Mutations in an antibody Fv designed against ribosome-binding factor A

The starting design was an antibody Fv that sat against a largely helical face of ribosome-binding factor A from Bacillota, with VH over the helices and VL extending toward the adjacent strands. All structures and outcomes described here were predicted by a model, and experiments might show different effects on binding.

Target: MSNNKIQRINSELEKQISYVINYGLKDPRTQGGMISVLRVNAATDLKTAKVYLSFLNVEDPKETLKAIRSAAGFIKNELKHRMDIRNIPDLTFVLDDSIEYGMKITDIINKLNITDDKNED

Starting design: VH: QVQLVQSGAEVKKPGASVKVSCKASGYTFTRYAIHWVRQAPGQGLEWMGRIFLGSGTIKYAPRLQDRVTMTRDTSTSTVYMELSSLRSEDTAVYYCARIDFLESNDYWGQGTTVTVSS VL: DVVMTQSPLSLPVTLGQPASISCKSSQSLSYGYGTAKLHWFQQRPGQSPRRLIYKVSNRDSGVPDRFSGSGSGTDFTLKISRVEAEDVGVYYCMQEGQEPSTFGQGTRLEIK

A model of the two together, with the target as the first chain:
Amino acid sequence: MSNNKIQRINSELEKQISYVINYGLKDPRTQGGMISVLRVNAATDLKTAKVYLSFLNVEDPKETLKAIRSAAGFIKNELKHRMDIRNIPDLTFVLDDSIEYGMKITDIINKLNITDDKNED
Amino acid sequence: QVQLVQSGAEVKKPGASVKVSCKASGYTFTRYAIHWVRQAPGQGLEWMGRIFLGSGTIKYAPRLQDRVTMTRDTSTSTVYMELSSLRSEDTAVYYCARIDFLESNDYWGQGTTVTVSS
Amino acid sequence: DVVMTQSPLSLPVTLGQPASISCKSSQSLSYGYGTAKLHWFQQRPGQSPRRLIYKVSNRDSGVPDRFSGSGSGTDFTLKISRVEAEDVGVYYCMQEGQEPSTFGQGTRLEIK
């Protein structure tokens, strides 16, 4: 799979997962605060994708993450109806440990390991 | 080609209820949320709530949650907003709208004037 | 609820001059490197609102490039580089990221 194609898929996954998380979930643990999808990193075979989340003003982040992880099947099923890709990857949700008070070590390492200029979201 | 067409104007007495319809066309109804927004005469916009038309998940504005009910009929691509226990301060134009951050362009209904008077 | 405060509330502008509208939120709308779900709407006299800008700085299709949005955290700005007669109306900011979604009070733009 070309690098351009995987980047377009990652961008589309980010948009569509963001929509389903913000508008489609019913679990009360997902209804407080703000939940953001920062980025998606799909494997090149599209079997799996890692979804990086950030929470703001969430009362219990552990429970909110647990609720989102429990909804992974529902989210994947919604994506089948929303995207034009043949196979929707299995989703793994993680909290991005970047905090507003400090720089994330991962971001520093990514800058040193040479990635394209940041126009990704 | 995307259109949201709302039901006609209504005049109601205090204590009554009103149900406004919003019929969507030109897009896949179940992929999007519909928001309800009202505007009292000479006033700004007030968000009333939204309904995600796929799962039916609803969020109401807290000020209105005891009086507002939103429903959908996916077979007719129609969203309904019902406001009960009407007061004179509920006099407003009521809009349905497809507003989201995923895509260029929002789409608004033409507005439904609801007048609450003795 | 996130309160959105606009300033100024009334904005008389000479044709061809720039205009700037501020919107401040009661809570940060930015988290880490994520883009705030902060939108700008225009309501011309007698019309339904229409969105101009979504997610802080993205112009909607068909919106003239004289409109631009910027900001982060709690502070957001809509700019019109050269005001034209058709720009008369009321401008609203809206946040959509935290429920309930909330609008600013509106800024009425008028031609002097």

Residues are numbered sequentially along each chain, not by an antibody scheme. Binder residues carry the prefix VH or VL, and unprefixed residues belong to the target.

The starting interface centred on the target helix bearing Y19, N22 and Y23, which was contacted by all three VH binding loops and by VL K37 and VL E96. On one flank, VH R31 lay against R82 and VH S55 against F74. On the other, VL Y31 rested on M34, S36 and L56.

Round 1. VH F52→L came out behind the starting design in the prediction. The phenylalanine, in CDR-H2, had lain against Y19, Y23 and G24, and the leucine variant could not be placed reliably on the target. Leucine is smaller and lacks a flat ring, which suggested that hydrophobicity alone was insufficient beside these tyrosines.

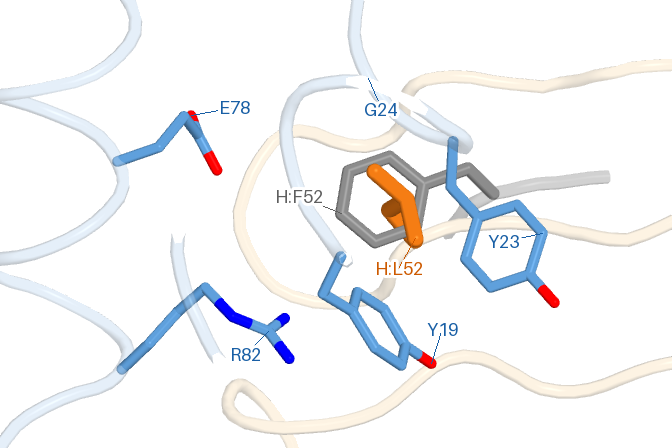
VH F52→L near target Y19, Y23 and G24, with the old side chain in gray, the new one in orange and target residues in blue. Throughout, dashed lines are the polar contacts of just the one model drawn; the text follows the consensus of the predictions, so the two can differ.

Round 2. With VH Y32→L and VH H35→Y together, predicted binding was reduced. These CDR-H1 residues had only grazed Y19 and Y23, respectively, yet the variant had no well-defined binding position. Such light contacts did not explain the loss, and neither mutation was tested alone.

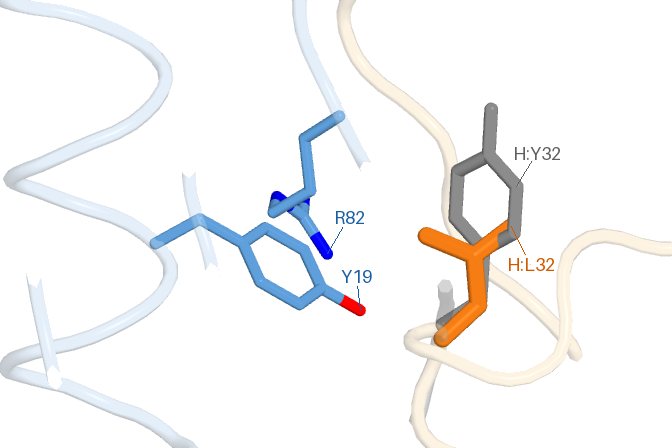
VH Y32→L, overlaid on the earlier design's pose, with target Y19 and R82.

Round 3. VH F52→Q was predicted to be harmful. The ring that had covered Y19, Y23 and G24 gave way to a flexible polar amide, and the model reached no dependable arrangement of the complex. Together with the leucine result, this pointed to a need for a broad aromatic surface.

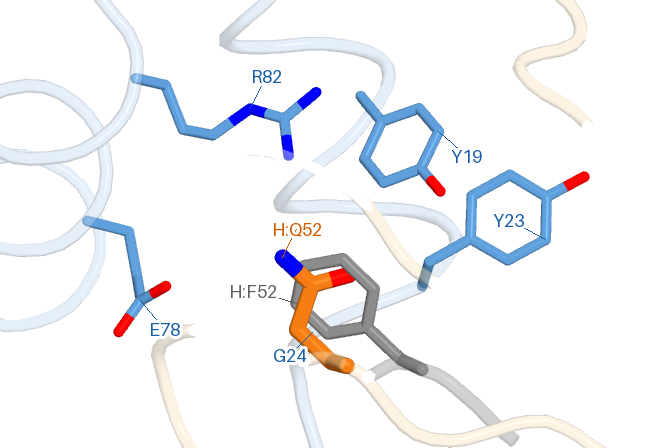
VH F52→Q among target Y19, Y23, G24, E78 and R82.

Round 4. A variant carrying VH R31→Y and VL K37→Q was predicted to bind more weakly. VH R31 had leaned on R82 and hydrogen-bonded to it through its own backbone, while VL K37 had hydrogen-bonded to N22. Both mutations removed a positive charge, but the variant's placement was too uncertain to show which interactions suffered.

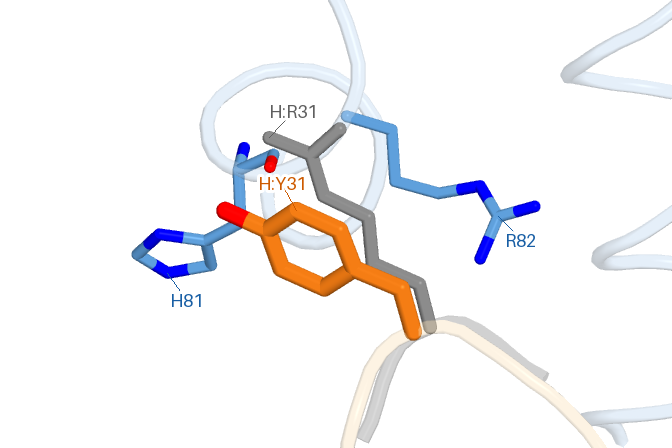
VH R31→Y, superimposed on the earlier design's pose, beside target H81 and R82.

Round 5. Predicted binding was reduced by VH D100→I, so the starting design remained the running best. The aspartate, in CDR-H3, had rested against Y19, and no trustworthy contacts could be assigned to its replacement. Isoleucine branches close to the backbone and may have fitted poorly in this loop.

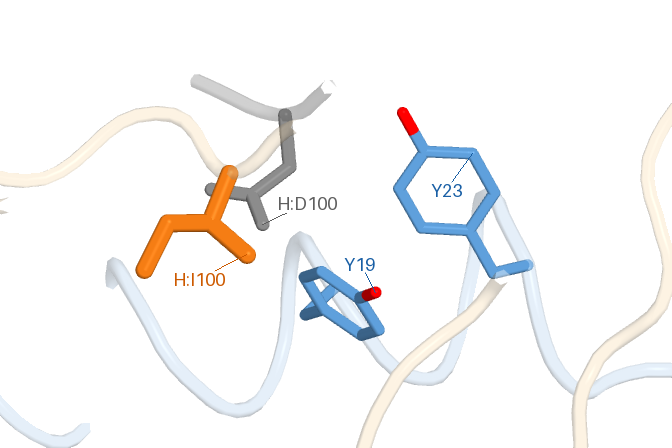
VH D100→I, laid onto the earlier design's pose, with target Y19 and Y23.

Round 6. VH G54→S came out ahead in the prediction and entered the running best. Glycine at this CDR-H2 position had made no persistent contact, whereas serine hydrogen-bonded to E78. A small hydroxyl donor suits a nearby carboxylate, and this bond was the likely source of the gain.

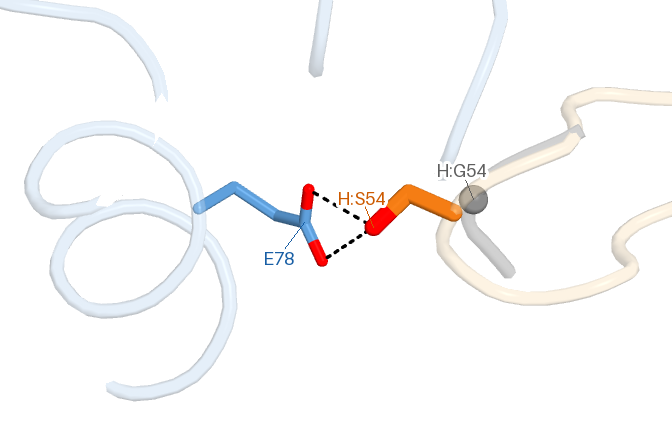
VH G54→S next to target E78.

Round 7. VH F101→P with VL E99→G improved predicted binding, and both were carried forward. The phenylalanine had contacted S18 and N22, while the proline lay against Y23. VL E99 had merely brushed N22 and Q31, and the glycine brushed only Q31. Elsewhere, VH F52 reached V20, VL Q98 hydrogen-bonded to N57, and Y19 exchanged its hydrogen bond to the VH A33 backbone for one to VH D100. Proline stacks well on aromatic rings and may have stiffened CDR-H3, although its effect could not be separated from that of the VL mutation.

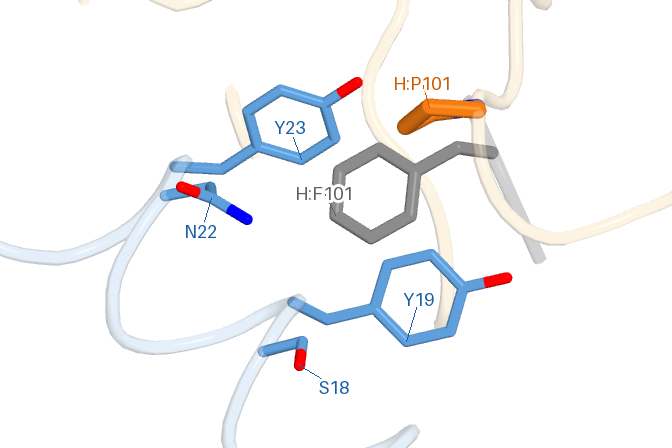
VH F101→P alongside target S18, Y19, N22 and Y23.

Round 8. VH A33→L left predicted binding essentially unchanged and was not retained. Leucine touched Y23, as alanine had. VL Y31 gained contact with M34 and VL Q98 moved its hydrogen bond from N57 to the T30 backbone, while VH R50 lost its bond to the N22 backbone. This CDR-H1 site apparently accommodated a larger aliphatic group without net benefit.

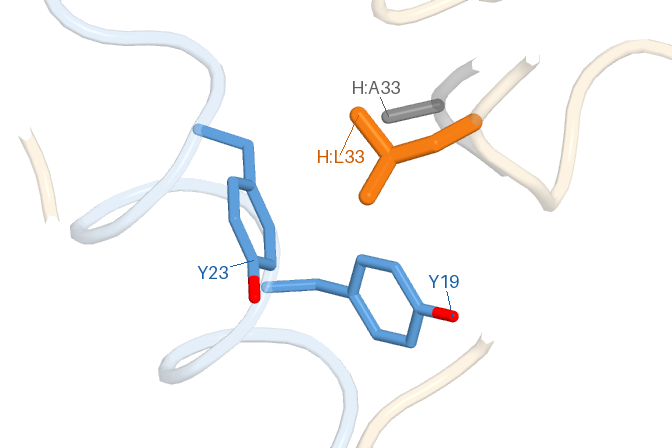
VH A33→L with target Y19 and Y23.

Round 9. VH A33→W came out far behind the running best in the prediction. Alanine had sat against Y23 near the middle of the interface, and with tryptophan the Fv found no convincing position. Since leucine had been tolerated, the rigid indole probably exceeded the available space.

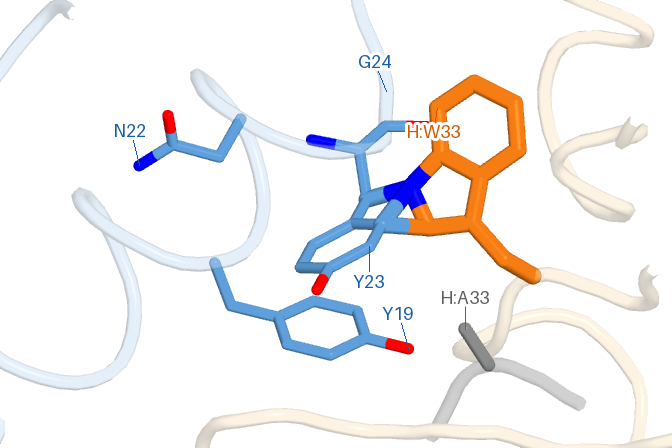
VH A33→W near target Y19, N22, Y23 and G24.

Round 10. The VH S55→F variant was predicted to bind more weakly and was set aside. Serine had touched F74, whereas phenylalanine spread over V20, Y23, G24 and E78. VH T57 and VL Q98 gained contacts, but VH F52 lost V20 and G24, and VH R50 lost its bond to the N22 backbone. The new ring seemed to compete with VH F52 for the same surface.

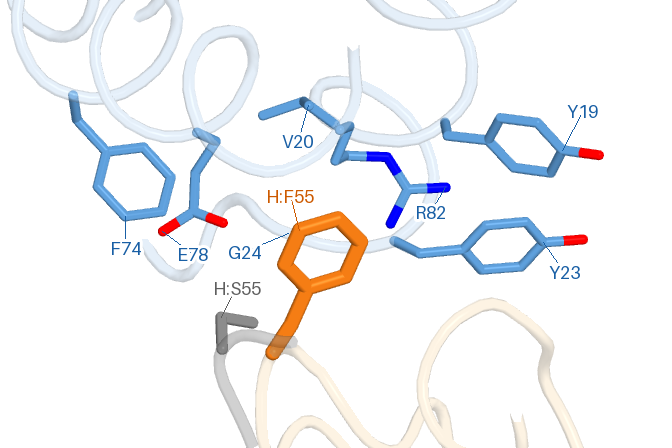
VH S55→F among target V20, Y23, G24, F74 and E78.

Round 11. The pair VH A33→V and VL Y31→I was predicted to be helpful and joined the running best. Valine kept the Y23 contact, extended to Y19 and formed a backbone hydrogen bond with it. In CDR-L1, where the tyrosine had by then contacted only L56, isoleucine lay across target M34, S54 and L56, and VL Q27 regained a hydrogen bond to N57. Compact hydrophobic side chains plausibly suited both sites, but either mutation could have supplied the gain.

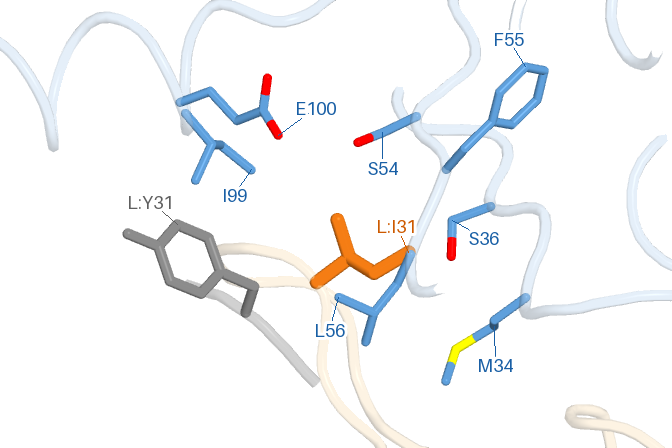
VL Y31→I beside target M34, S36, S54 and L56.

Round 12. With VH D100→M, the Fv was predicted to bind more tightly and became the running best. The aspartate's hydrogen bond to Y19 was replaced by packing against that residue. VH R31 gained a salt bridge to D84, VH S54 settled against R82 and VH P101 reached Y19, while VL Q27 lost its bond to N57 and VL I31 its contact with target S54. Flexible, unbranched methionine may have followed the tyrosine ring better than isoleucine could, though isoleucine had been tried in an earlier background.

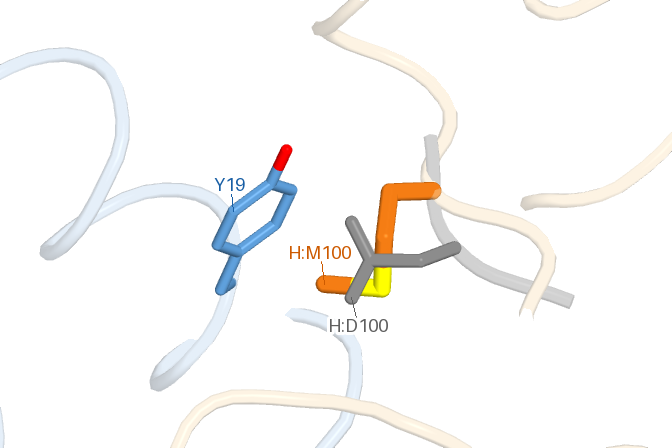
VH D100→M next to target Y19.

Round 13. Predicted binding was sharply reduced by VH F52→E, which was not kept. The phenylalanine now contacted Y19, V20, Y23, G24 and R82, and the glutamate variant could not be docked with any certainty. Burying a charge in this largely nonpolar site would be costly, and as with leucine and glutamine, loss of the ring probably mattered.

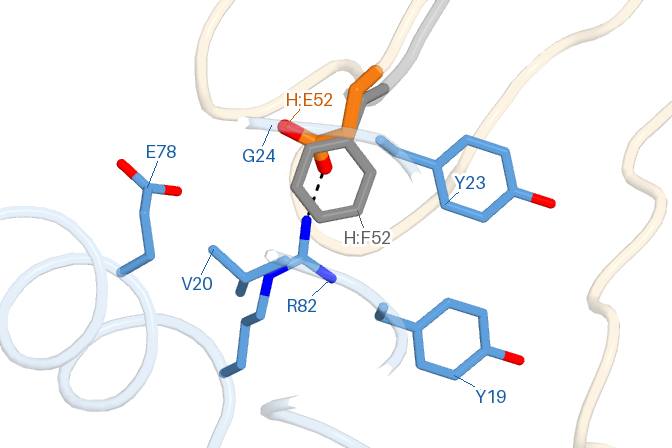
VH F52→E among target Y19, V20, Y23, G24 and R82.

Round 14. VH R31→S combined with VL Y33→S was predicted to be strongly harmful, and the running best stood. VH S31 kept the hydrogen bond from its backbone to R82 but lacked the arginine's other R82 contacts and its salt bridge to D84. VL S33 lost the tyrosine's contact with I99. VH S54 also disengaged from R82, and VH E103 lost a hydrogen bond to Y19. Gains at VL I31 and VL K37 evidently did not compensate for shortening side chains on both flanks, although each mutation's share remained unknown.

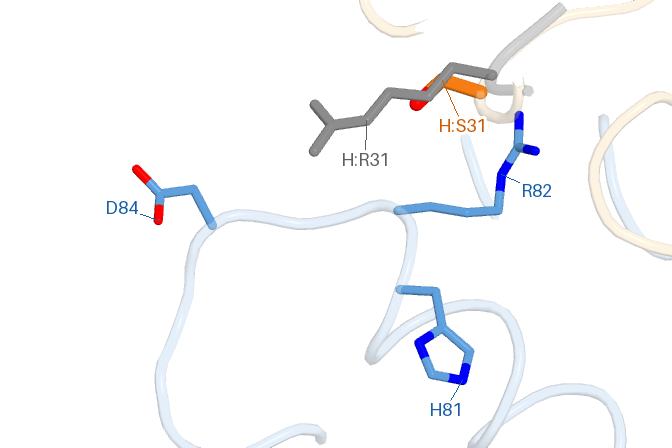
VH R31→S with target H81, R82 and D84.

Round 15. The variant with VH R31→F and VL Q98→P fell far behind in the prediction and was dropped. VH R31 had engaged R82 and D84, and VL Q98, in CDR-L3, had touched M34 and hydrogen-bonded to N57. The new complex was too poorly defined for its contacts to be read. Phenylalanine cannot form a salt bridge, and proline donates no hydrogen bond and constrains the backbone, so either could have contributed.

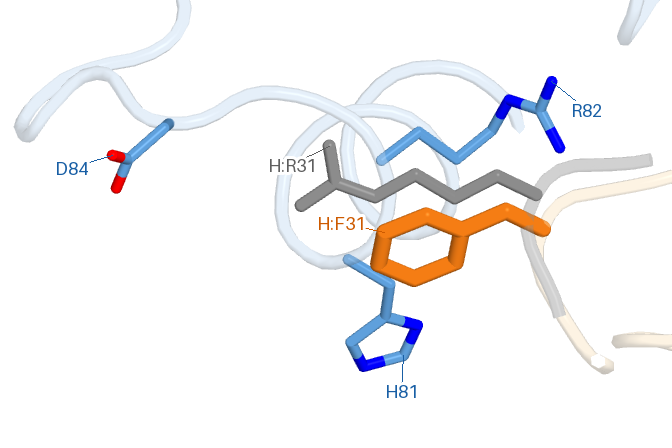
VH R31→F near target H81, R82 and D84.

Round 16. VH S54→Q reduced predicted binding and was not adopted. Glutamine preserved the serine's hydrogen bonds to E78 and R82 and engaged E78 further, through packing and a bond to its backbone. However, VH F52 lost contact with Y19 and V20, and VH R31 lost its bond to the R82 backbone. The longer side chain appeared to gain its contacts at its neighbours' expense.

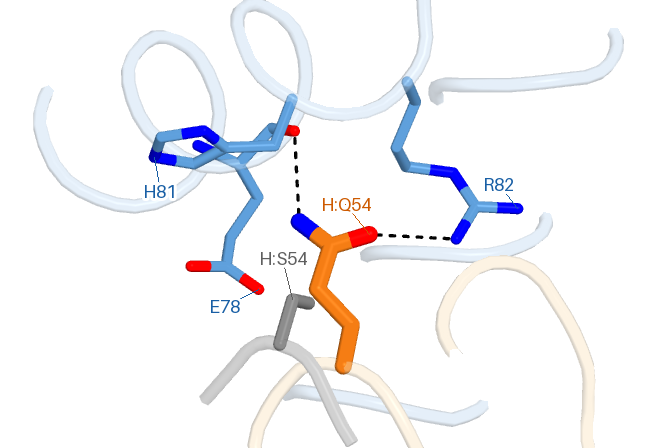
VH S54→Q beside target E78, H81 and R82.

The best design overall was that of round 12, which carried VH A33→V, VH G54→S, VH D100→M, VH F101→P, VL Y31→I and VL E99→G. It came out far ahead of the starting design in the prediction, and its interface was modelled with confidence.

Final design: VH: QVQLVQSGAEVKKPGASVKVSCKASGYTFTRYVIHWVRQAPGQGLEWMGRIFLSSGTIKYAPRLQDRVTMTRDTSTSTVYMELSSLRSEDTAVYYCARIMPLESNDYWGQGTTVTVSS VL: DVVMTQSPLSLPVTLGQPASISCKSSQSLSIGYGTAKLHWFQQRPGQSPRRLIYKVSNRDSGVPDRFSGSGSGTDFTLKISRVEAEDVGVYYCMQEGQGPSTFGQGTRLEIK

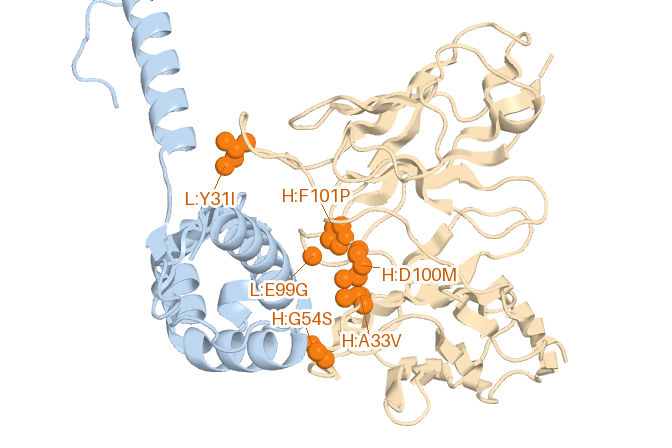
The whole final complex, with the target in pale blue, the binder in pale orange and side chains that differ from the start as orange spheres.

For this target, the predictions favored close, mostly nonpolar packing around Y19 and Y23. The clearest preferences were for phenylalanine at VH 52 and flexible methionine at VH 100. A small or medium aliphatic residue suited VH 33, with proline at VH 101 and isoleucine at VL 31 against L56, although the valine, proline and isoleucine each arrived with a second mutation. Around this core, the predictions favored polar partners: a short hydrogen-bonding serine at VH 54 for E78 and R82, and probably arginine at VH 31 for R82 and D84, a position tested only in pairs. VH R50, VH T57, VH E103, VL E96 and VL Q98 supplied further polar contacts whose individual value was not tested.

The predictions disfavored replacing the VH 52 ring with leucine, glutamine or glutamate, and placing tryptophan at VH 33 or isoleucine at VH 100. They also disfavored the larger side chains tried at VH 54 and VH 55, where added contacts came with a loss of packing by VH F52.